Tuning a minibinder against a bacterial dehydratase

The target is a putative pterin-4-alpha-carbinolamine dehydratase from bacteria. The site is a mostly helical surface where aromatic rings and small alanines lie among polar and charged side chains.

Target sequence: MAQKKCTPCKGGVHPLDSDGIESHLKQLLGWKLQDGALTKTFTFRDYYEITAFVNAVAWIAHREDHHPDITFGYKNCRIVFITHAVKGLTENDFIAAAKVDRIFS

Starting binder, 78 residues: SKAIKKFILSRLKNIIVAFLEKNGVDPKKVKEVKKDLKKMTAEEVIKYRPYMESLLPEKYKPSLRLLLKIVAFIADEN

Here is the predicted structure of the unmutated complex.
Amino acid sequence: MAQKKCTPCKGGVHPLDSDGIESHLKQLLGWKLQDGALTKTFTFRDYYEITAFVNAVAWIAHREDHHPDITFGYKNCRIVFITHAVKGLTENDFIAAAKVDRIFS
Amino acid sequence: SKAIKKFILSRLKNIIVAFLEKNGVDPKKVKEVKKDLKKMTAEEVIKYRPYMESLLPEKYKPSLRLLLKIVAFIADEN
């Protein structure tokens, strides 16, 4: 999944159905649905690690042209993916999430 | 985009310098590292890791390694 590229969601892209979401979610570790969005919280030792991580996530978002909501404090960072254009989840959300997990591989 | 990669690398370099400074590295050594990092590519920063580790107490070396793992991730973006 992390080897795939995000594609533009313009022109007839449909959100994944329940079976599609479950199938993609099984390929990830620690990601879950929260309010219809693909969500994971990462924990770090200090603020330097968390800010470095945020920069890596920003790089992925730029490269894929698919941007999460990022909320971080002193030790925790919550990453939230959703495809606003279709008011749901697309394969792009799962591709981007898998790439975020690859930061630690 | 080459410009965005440079920007992110610059931010990572600043985070590394601040980390060294917080964790008791000699201020003269911090200034030297900052000067060196400013002109380095991501690949050069990765090769510079052993020197930077030598400046730190053992307990802080894992965090530096994580920071450099993130630099390597950016460098190897494909």

The binder meets this site with two helices. Helix 1 runs from the target's His62 and Trp59 past Asn55 to Tyr48, while helix 4 reaches from the target's Glu49 and Phe104 back to Trp59. All structures and outcomes here come from prediction, and none has been measured. Each variant makes one mutation in the binder, starting from the best design so far, and is compared with that design.

1. Arg11Leu, in helix 1, is predicted to impair binding. The arginine lies against target Asn55 and hydrogen bonds to it, whereas leucine has no polar group to offer and hardly reaches it. A backbone hydrogen bond from binder Glu77 to target Arg63 also disappears.

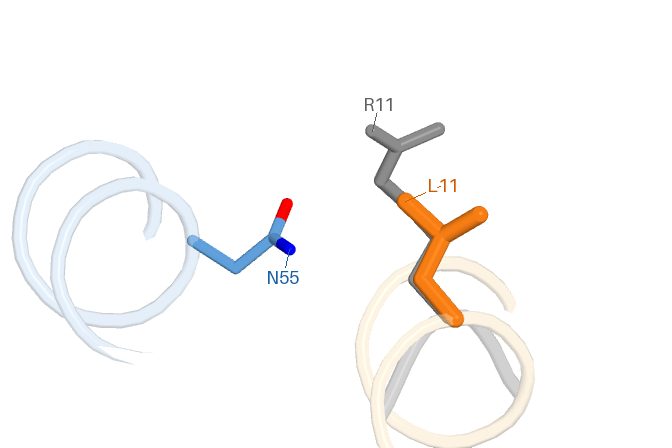
Arg11Leu beside target Asn55, with the old side chain in gray, the new one in orange and the target in blue. Dashes in these pictures mark polar contacts in a single prediction; the description keeps to bonds found in a majority of the models.

2. Ala18Val, farther along helix 1, comes out behind in the prediction. Both side chains touch target Tyr48, so the contacts do not explain the difference. Valine's lower preference for helices may contribute.

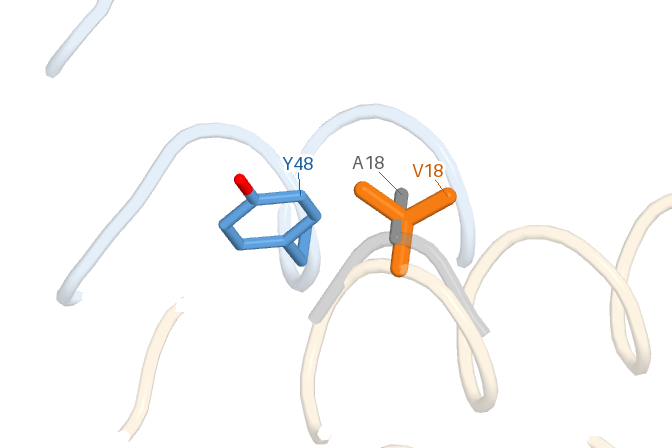
Ala18Val next to target Tyr48.

3. Ile70Leu, in helix 4, is predicted to bind far worse. Isoleucine rests on target Ala52, and with leucine the binder can no longer be placed reliably. The two are equal in size but branch differently, which suggests that this spot is sensitive to shape.

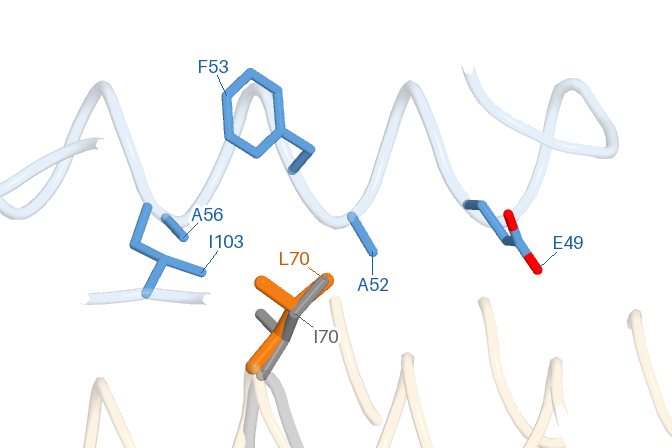
Ile70Leu among target Ala52, Phe53, Ala56 and Ile103.

4. Leu66Glu, a turn earlier in helix 4, is predicted to destabilize the complex greatly. Leucine sits against target Phe44, Glu49 and Phe104, while the variant has no dependable binding arrangement. A negative charge is probably unwelcome between aromatic rings and another carboxylate.

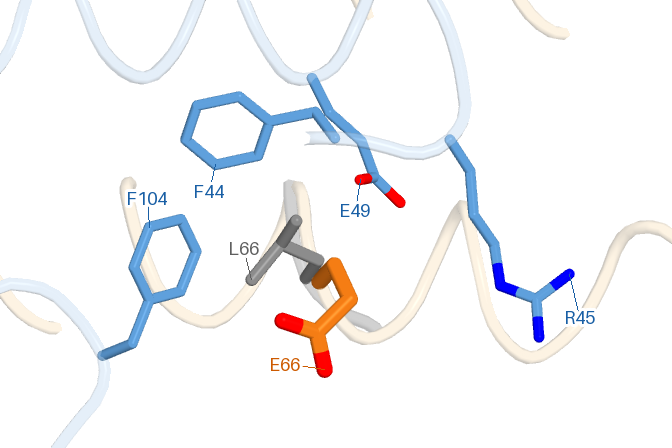
Leu66Glu with target Phe44, Arg45, Glu49 and Phe104.

5. Lys22Met, in helix 1, gives a much poorer predicted binder. Lysine lies against target Tyr48, where its long chain and positive charge may both suit the ring. Methionine is long but neutral, and its complex is too uncertain to show what changes.

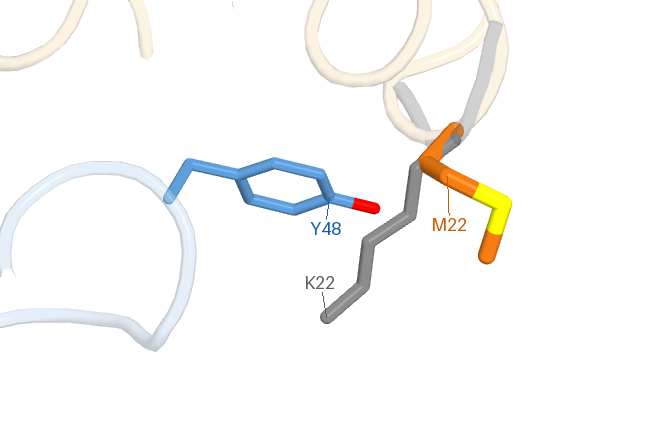
Lys22Met near target Tyr48.

6. Ile8Val, in helix 1, is predicted to bind worse. Valine still touches target Asn55 and Trp59, but with one carbon fewer it probably covers them less fully.

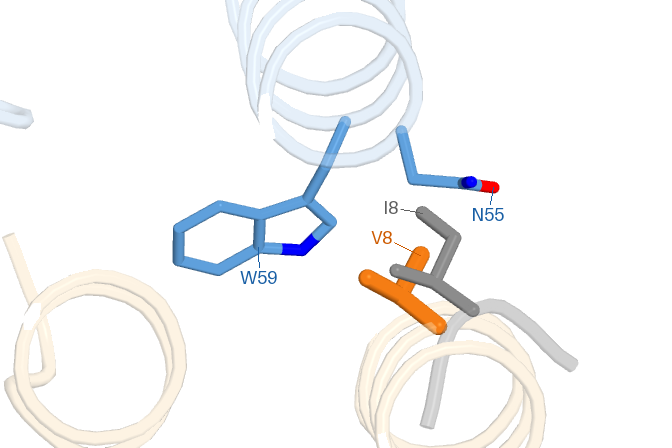
Ile8Val alongside target Asn55 and Trp59.

7. Ile74Val, in helix 4, is predicted to improve binding greatly. Either residue meets target Ala56 and Trp59, so the contacts leave the gain unexplained. The smaller side chain may let the helix settle more comfortably. This variant replaces the start as the best design so far.

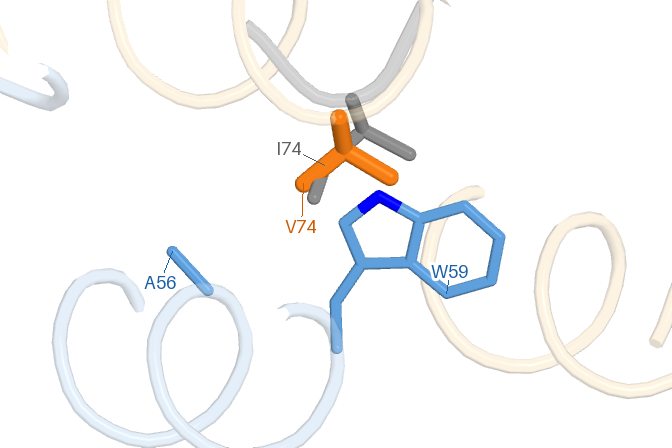
Ile74Val alongside target Ala56 and Trp59.

8. Phe19His, in helix 1, is predicted to destabilize the complex. Histidine keeps the contact with target Tyr48, and binder Ser63 even gains a hydrogen bond to target Asp46. The smaller, more polar ring is presumably a less suitable partner for the tyrosine.

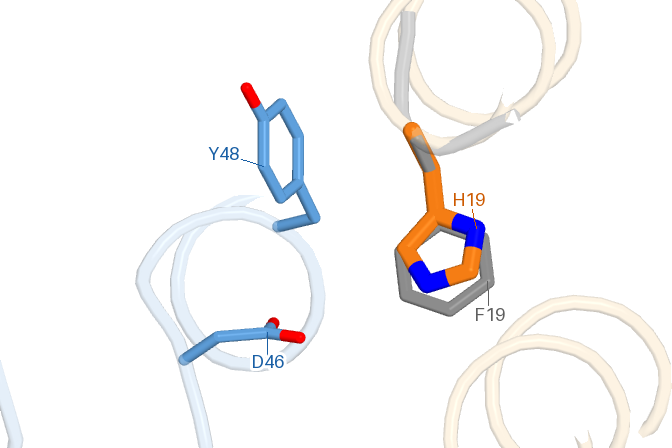
Phe19His with target Asp46 and Tyr48.

9. Ser1Asn, at the binder's N-terminus, leaves predicted binding about the same. Serine only grazes target Trp59 and His62, while asparagine hydrogen bonds to His62. A bond at a chain end may offer little advantage over one to water. The mutation is not kept.

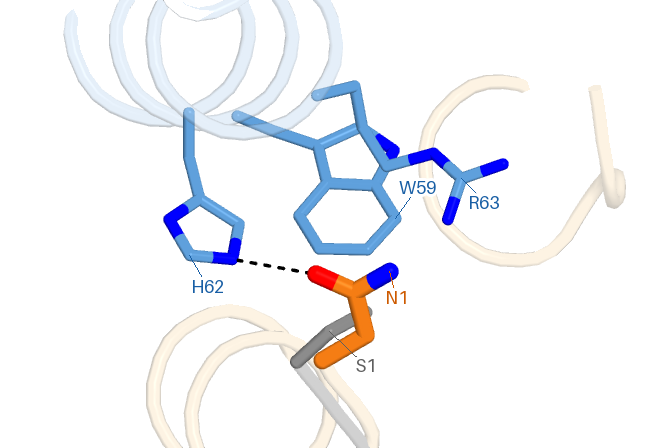
Ser1Asn near target Trp59, His62 and Arg63.

10. Glu77Thr, in the tail after helix 4, comes out ahead in the prediction. Glutamate's backbone hydrogen bond to target Arg63 gives way to a hydrogen bond between threonine and target Trp59. A short, neutral, polar side chain seems to suit the edge of that ring. Thr77 joins Val74 in the best design so far.

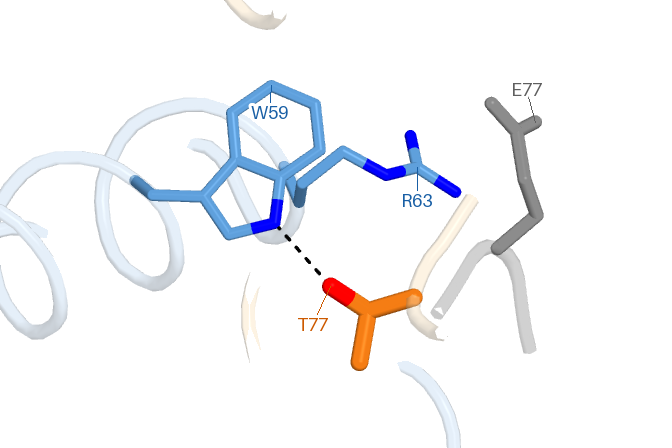
Glu77Thr with target Trp59 and Arg63.

11. Ile70Lys, in helix 4, is predicted to impair binding severely. Isoleucine now touches both Ala52 and Phe53 on the target, and lysine yields no trustworthy model of the complex. Burying a charge is likely costly, though the leucine result suggests that shape matters here too.

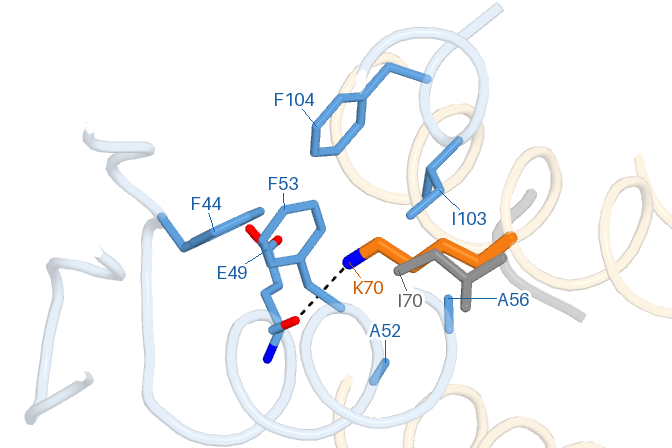
Ile70Lys amid target residues including Glu49, Ala52, Phe53 and Ile103.

12. Lys69Leu, also in helix 4, makes a poorer predicted binder. Both residues lean on target Phe104, but only lysine hydrogen bonds to the backbone of target Ser105. Losing that polar link is the likely cost.

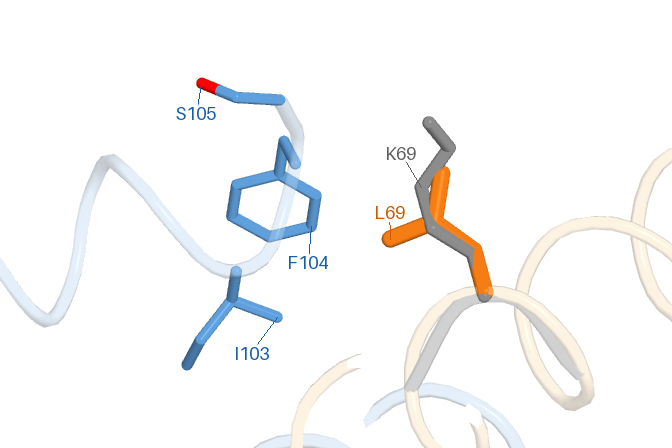
Lys69Leu beside target Ile103, Phe104 and Ser105.

13. Thr77Trp, in the tail, is predicted to bind worse. The bulky ring lies against target Lys99, and the hydrogen bond to target Trp59 is gone. The new contact apparently does not repay that loss, and threonine stays.

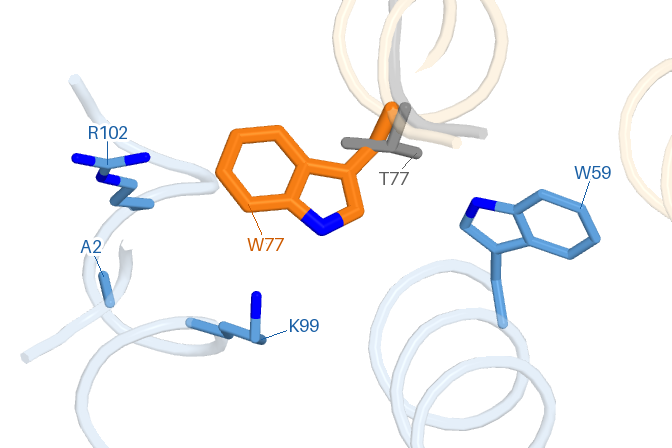
Thr77Trp with target Trp59, Lys99 and Arg102.

14. Arg11Tyr, in helix 1, falls behind in the prediction. Tyrosine touches target Asn55 without arginine's hydrogen bond, and binder Ile8 loses its own contact with Asn55, although binder Thr77 now meets target Arg63. Together with the leucine variant, this suggests that the hydrogen bond matters.

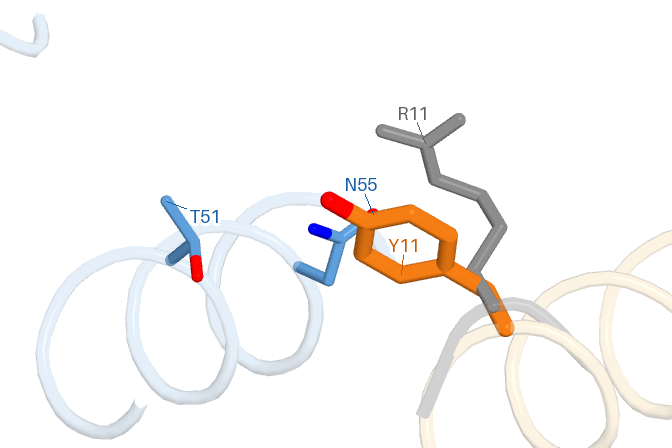
Arg11Tyr near target Thr51 and Asn55.

15. Leu12Val, next along helix 1, is predicted to impair binding. Leucine reaches target Ala52, whereas the shorter valine merely brushes target Asn55. On helix 4, Leu66 loses target Phe44, Val74 loses target Ala56, and Lys69 moves its hydrogen bond from the backbone of target Ser105 to that of Phe104. Leucine's reach may therefore help seat both helices.

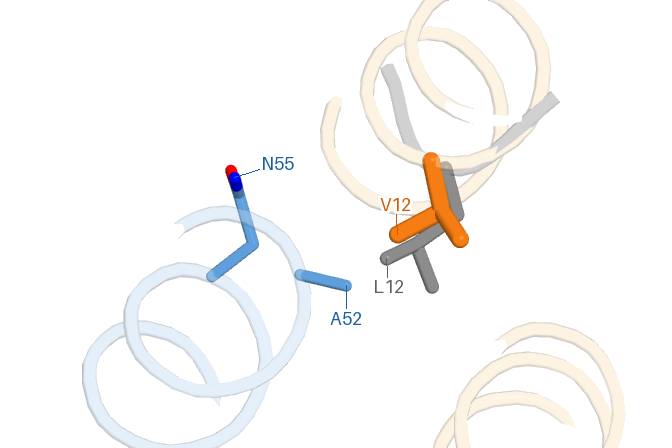
Leu12Val with target Ala52 and Asn55.

16. Ile4Glu, early in helix 1, comes out far behind in the prediction. Isoleucine touches target Trp59 and His62, while glutamate hydrogen bonds to His62 but leaves Trp59. Binder Ile8 also loses target Asn55, and binder Lys69 its bond to target Ser105. Nonpolar cover for the tryptophan seems worth more than the new bond.

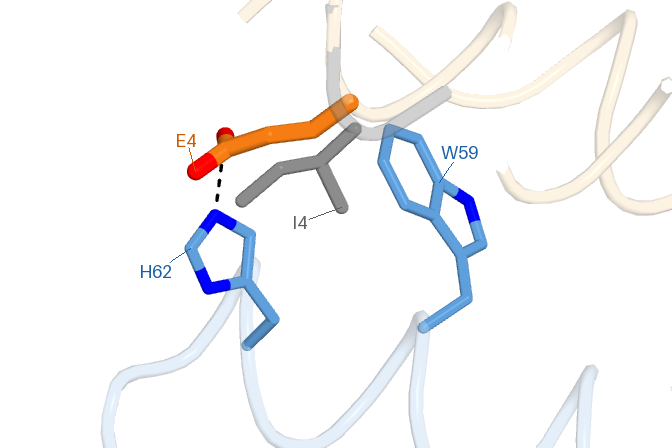
Ile4Glu beside target Trp59 and His62.

17. Ile4Phe, at the same position, is predicted to stabilize the complex. Phenylalanine keeps isoleucine's contacts with target Trp59 and His62, and its broad, flat face plausibly fits those rings better. Phe4 is carried forward with Val74 and Thr77.

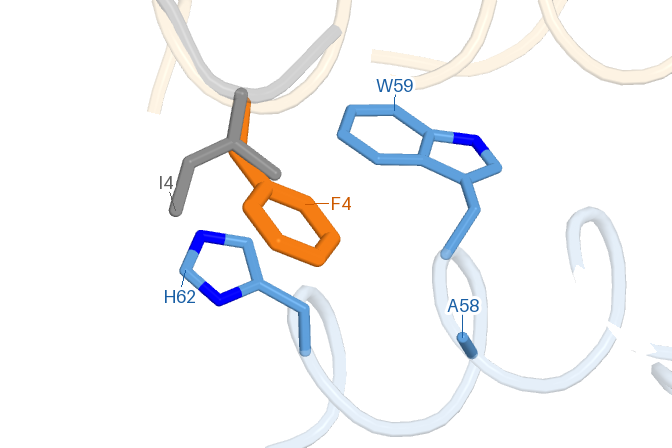
Ile4Phe beside target Ala58, Trp59 and His62.

18. Leu66Gln, in helix 4, is predicted to bind much worse. Glutamine retains target Glu49 and Phe104 but loses Phe44. Binder Ile70 gains target Phe104, but binder Ser63 no longer nestles against target Glu49, and binder Lys69 loses its hold on target Phe104 and Ser105. Since neutral glutamine and charged glutamate both fare badly, polarity itself is the likely problem.

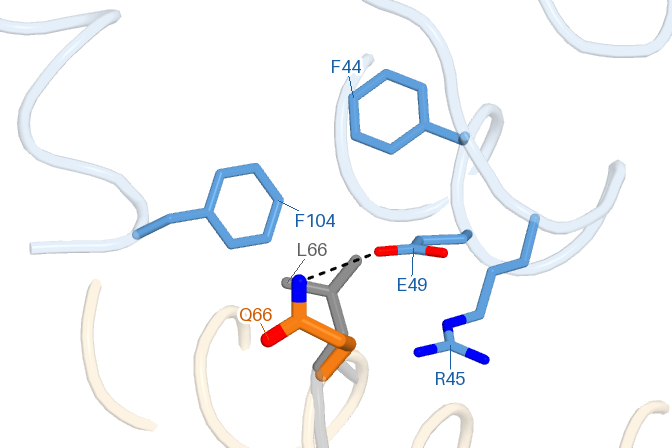
Leu66Gln with target Phe44, Arg45, Glu49 and Phe104.

19. Ser63Tyr, in helix 4, is a far poorer predicted binder. Serine sits close to target Glu49 and hydrogen bonds to it, while tyrosine lies against target Arg45 and Asp46 instead. Binder Leu66 loses target Phe44, and binder Lys69 shifts its bond from target Ser105 to Phe104, suggesting that the large ring nudges the helix.

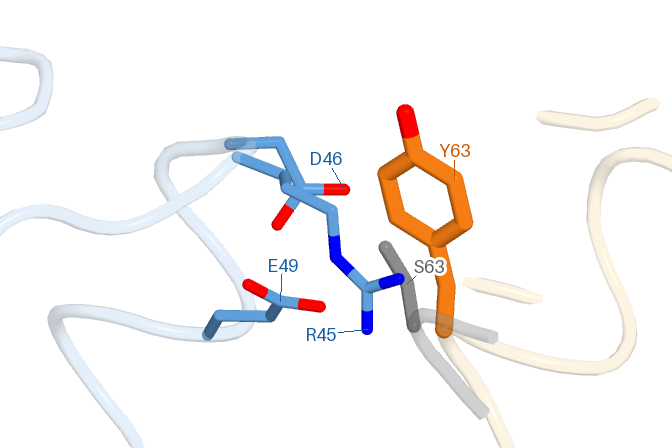
Ser63Tyr near target Arg45, Asp46 and Glu49.

The best design overall combines Ile4Phe, Ile74Val and Glu77Thr. It is predicted to bind far better than the start, and its interface is modelled with confidence.

Final sequence: SKAFKKFILSRLKNIIVAFLEKNGVDPKKVKEVKKDLKKMTAEEVIKYRPYMESLLPEKYKPSLRLLLKIVAFVADTN

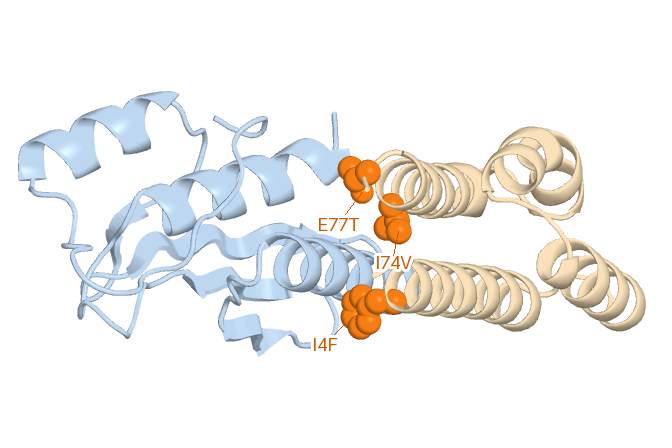
The final complex, with the target in pale blue, the binder in pale orange and the side chains of binder Phe4, Val74 and Thr77 as orange spheres.

The predictions favor a binder that surrounds target Trp59 with well-sized nonpolar side chains: phenylalanine at position 4, isoleucine at 8 and valine at 74. The same isoleucine-to-valine trim has opposite effects at 8 and 74, so size has to be judged at each position. Around target Ala52 they favor the binder's Leu12 and Ile70, and against target Phe44 and Phe104 its Leu66. Target Tyr48 is best served, among the residues tried, by a small Ala18, an aromatic Phe19 and a long, charged Lys22. Binder Ile15 and Phe73 add nonpolar contacts, though no variant tests them.

Around this core, the predictions favor hydrogen bonds from binder Arg11 to target Asn55, from Ser63 to target Glu49, from Lys69 to the target's C-terminal backbone, and from Thr77 to target Trp59. They argue against polar side chains at binder position 66, an acid at 4, methionine at 22, bulky rings at 63 or 77, and either a charge or altered branching at 70.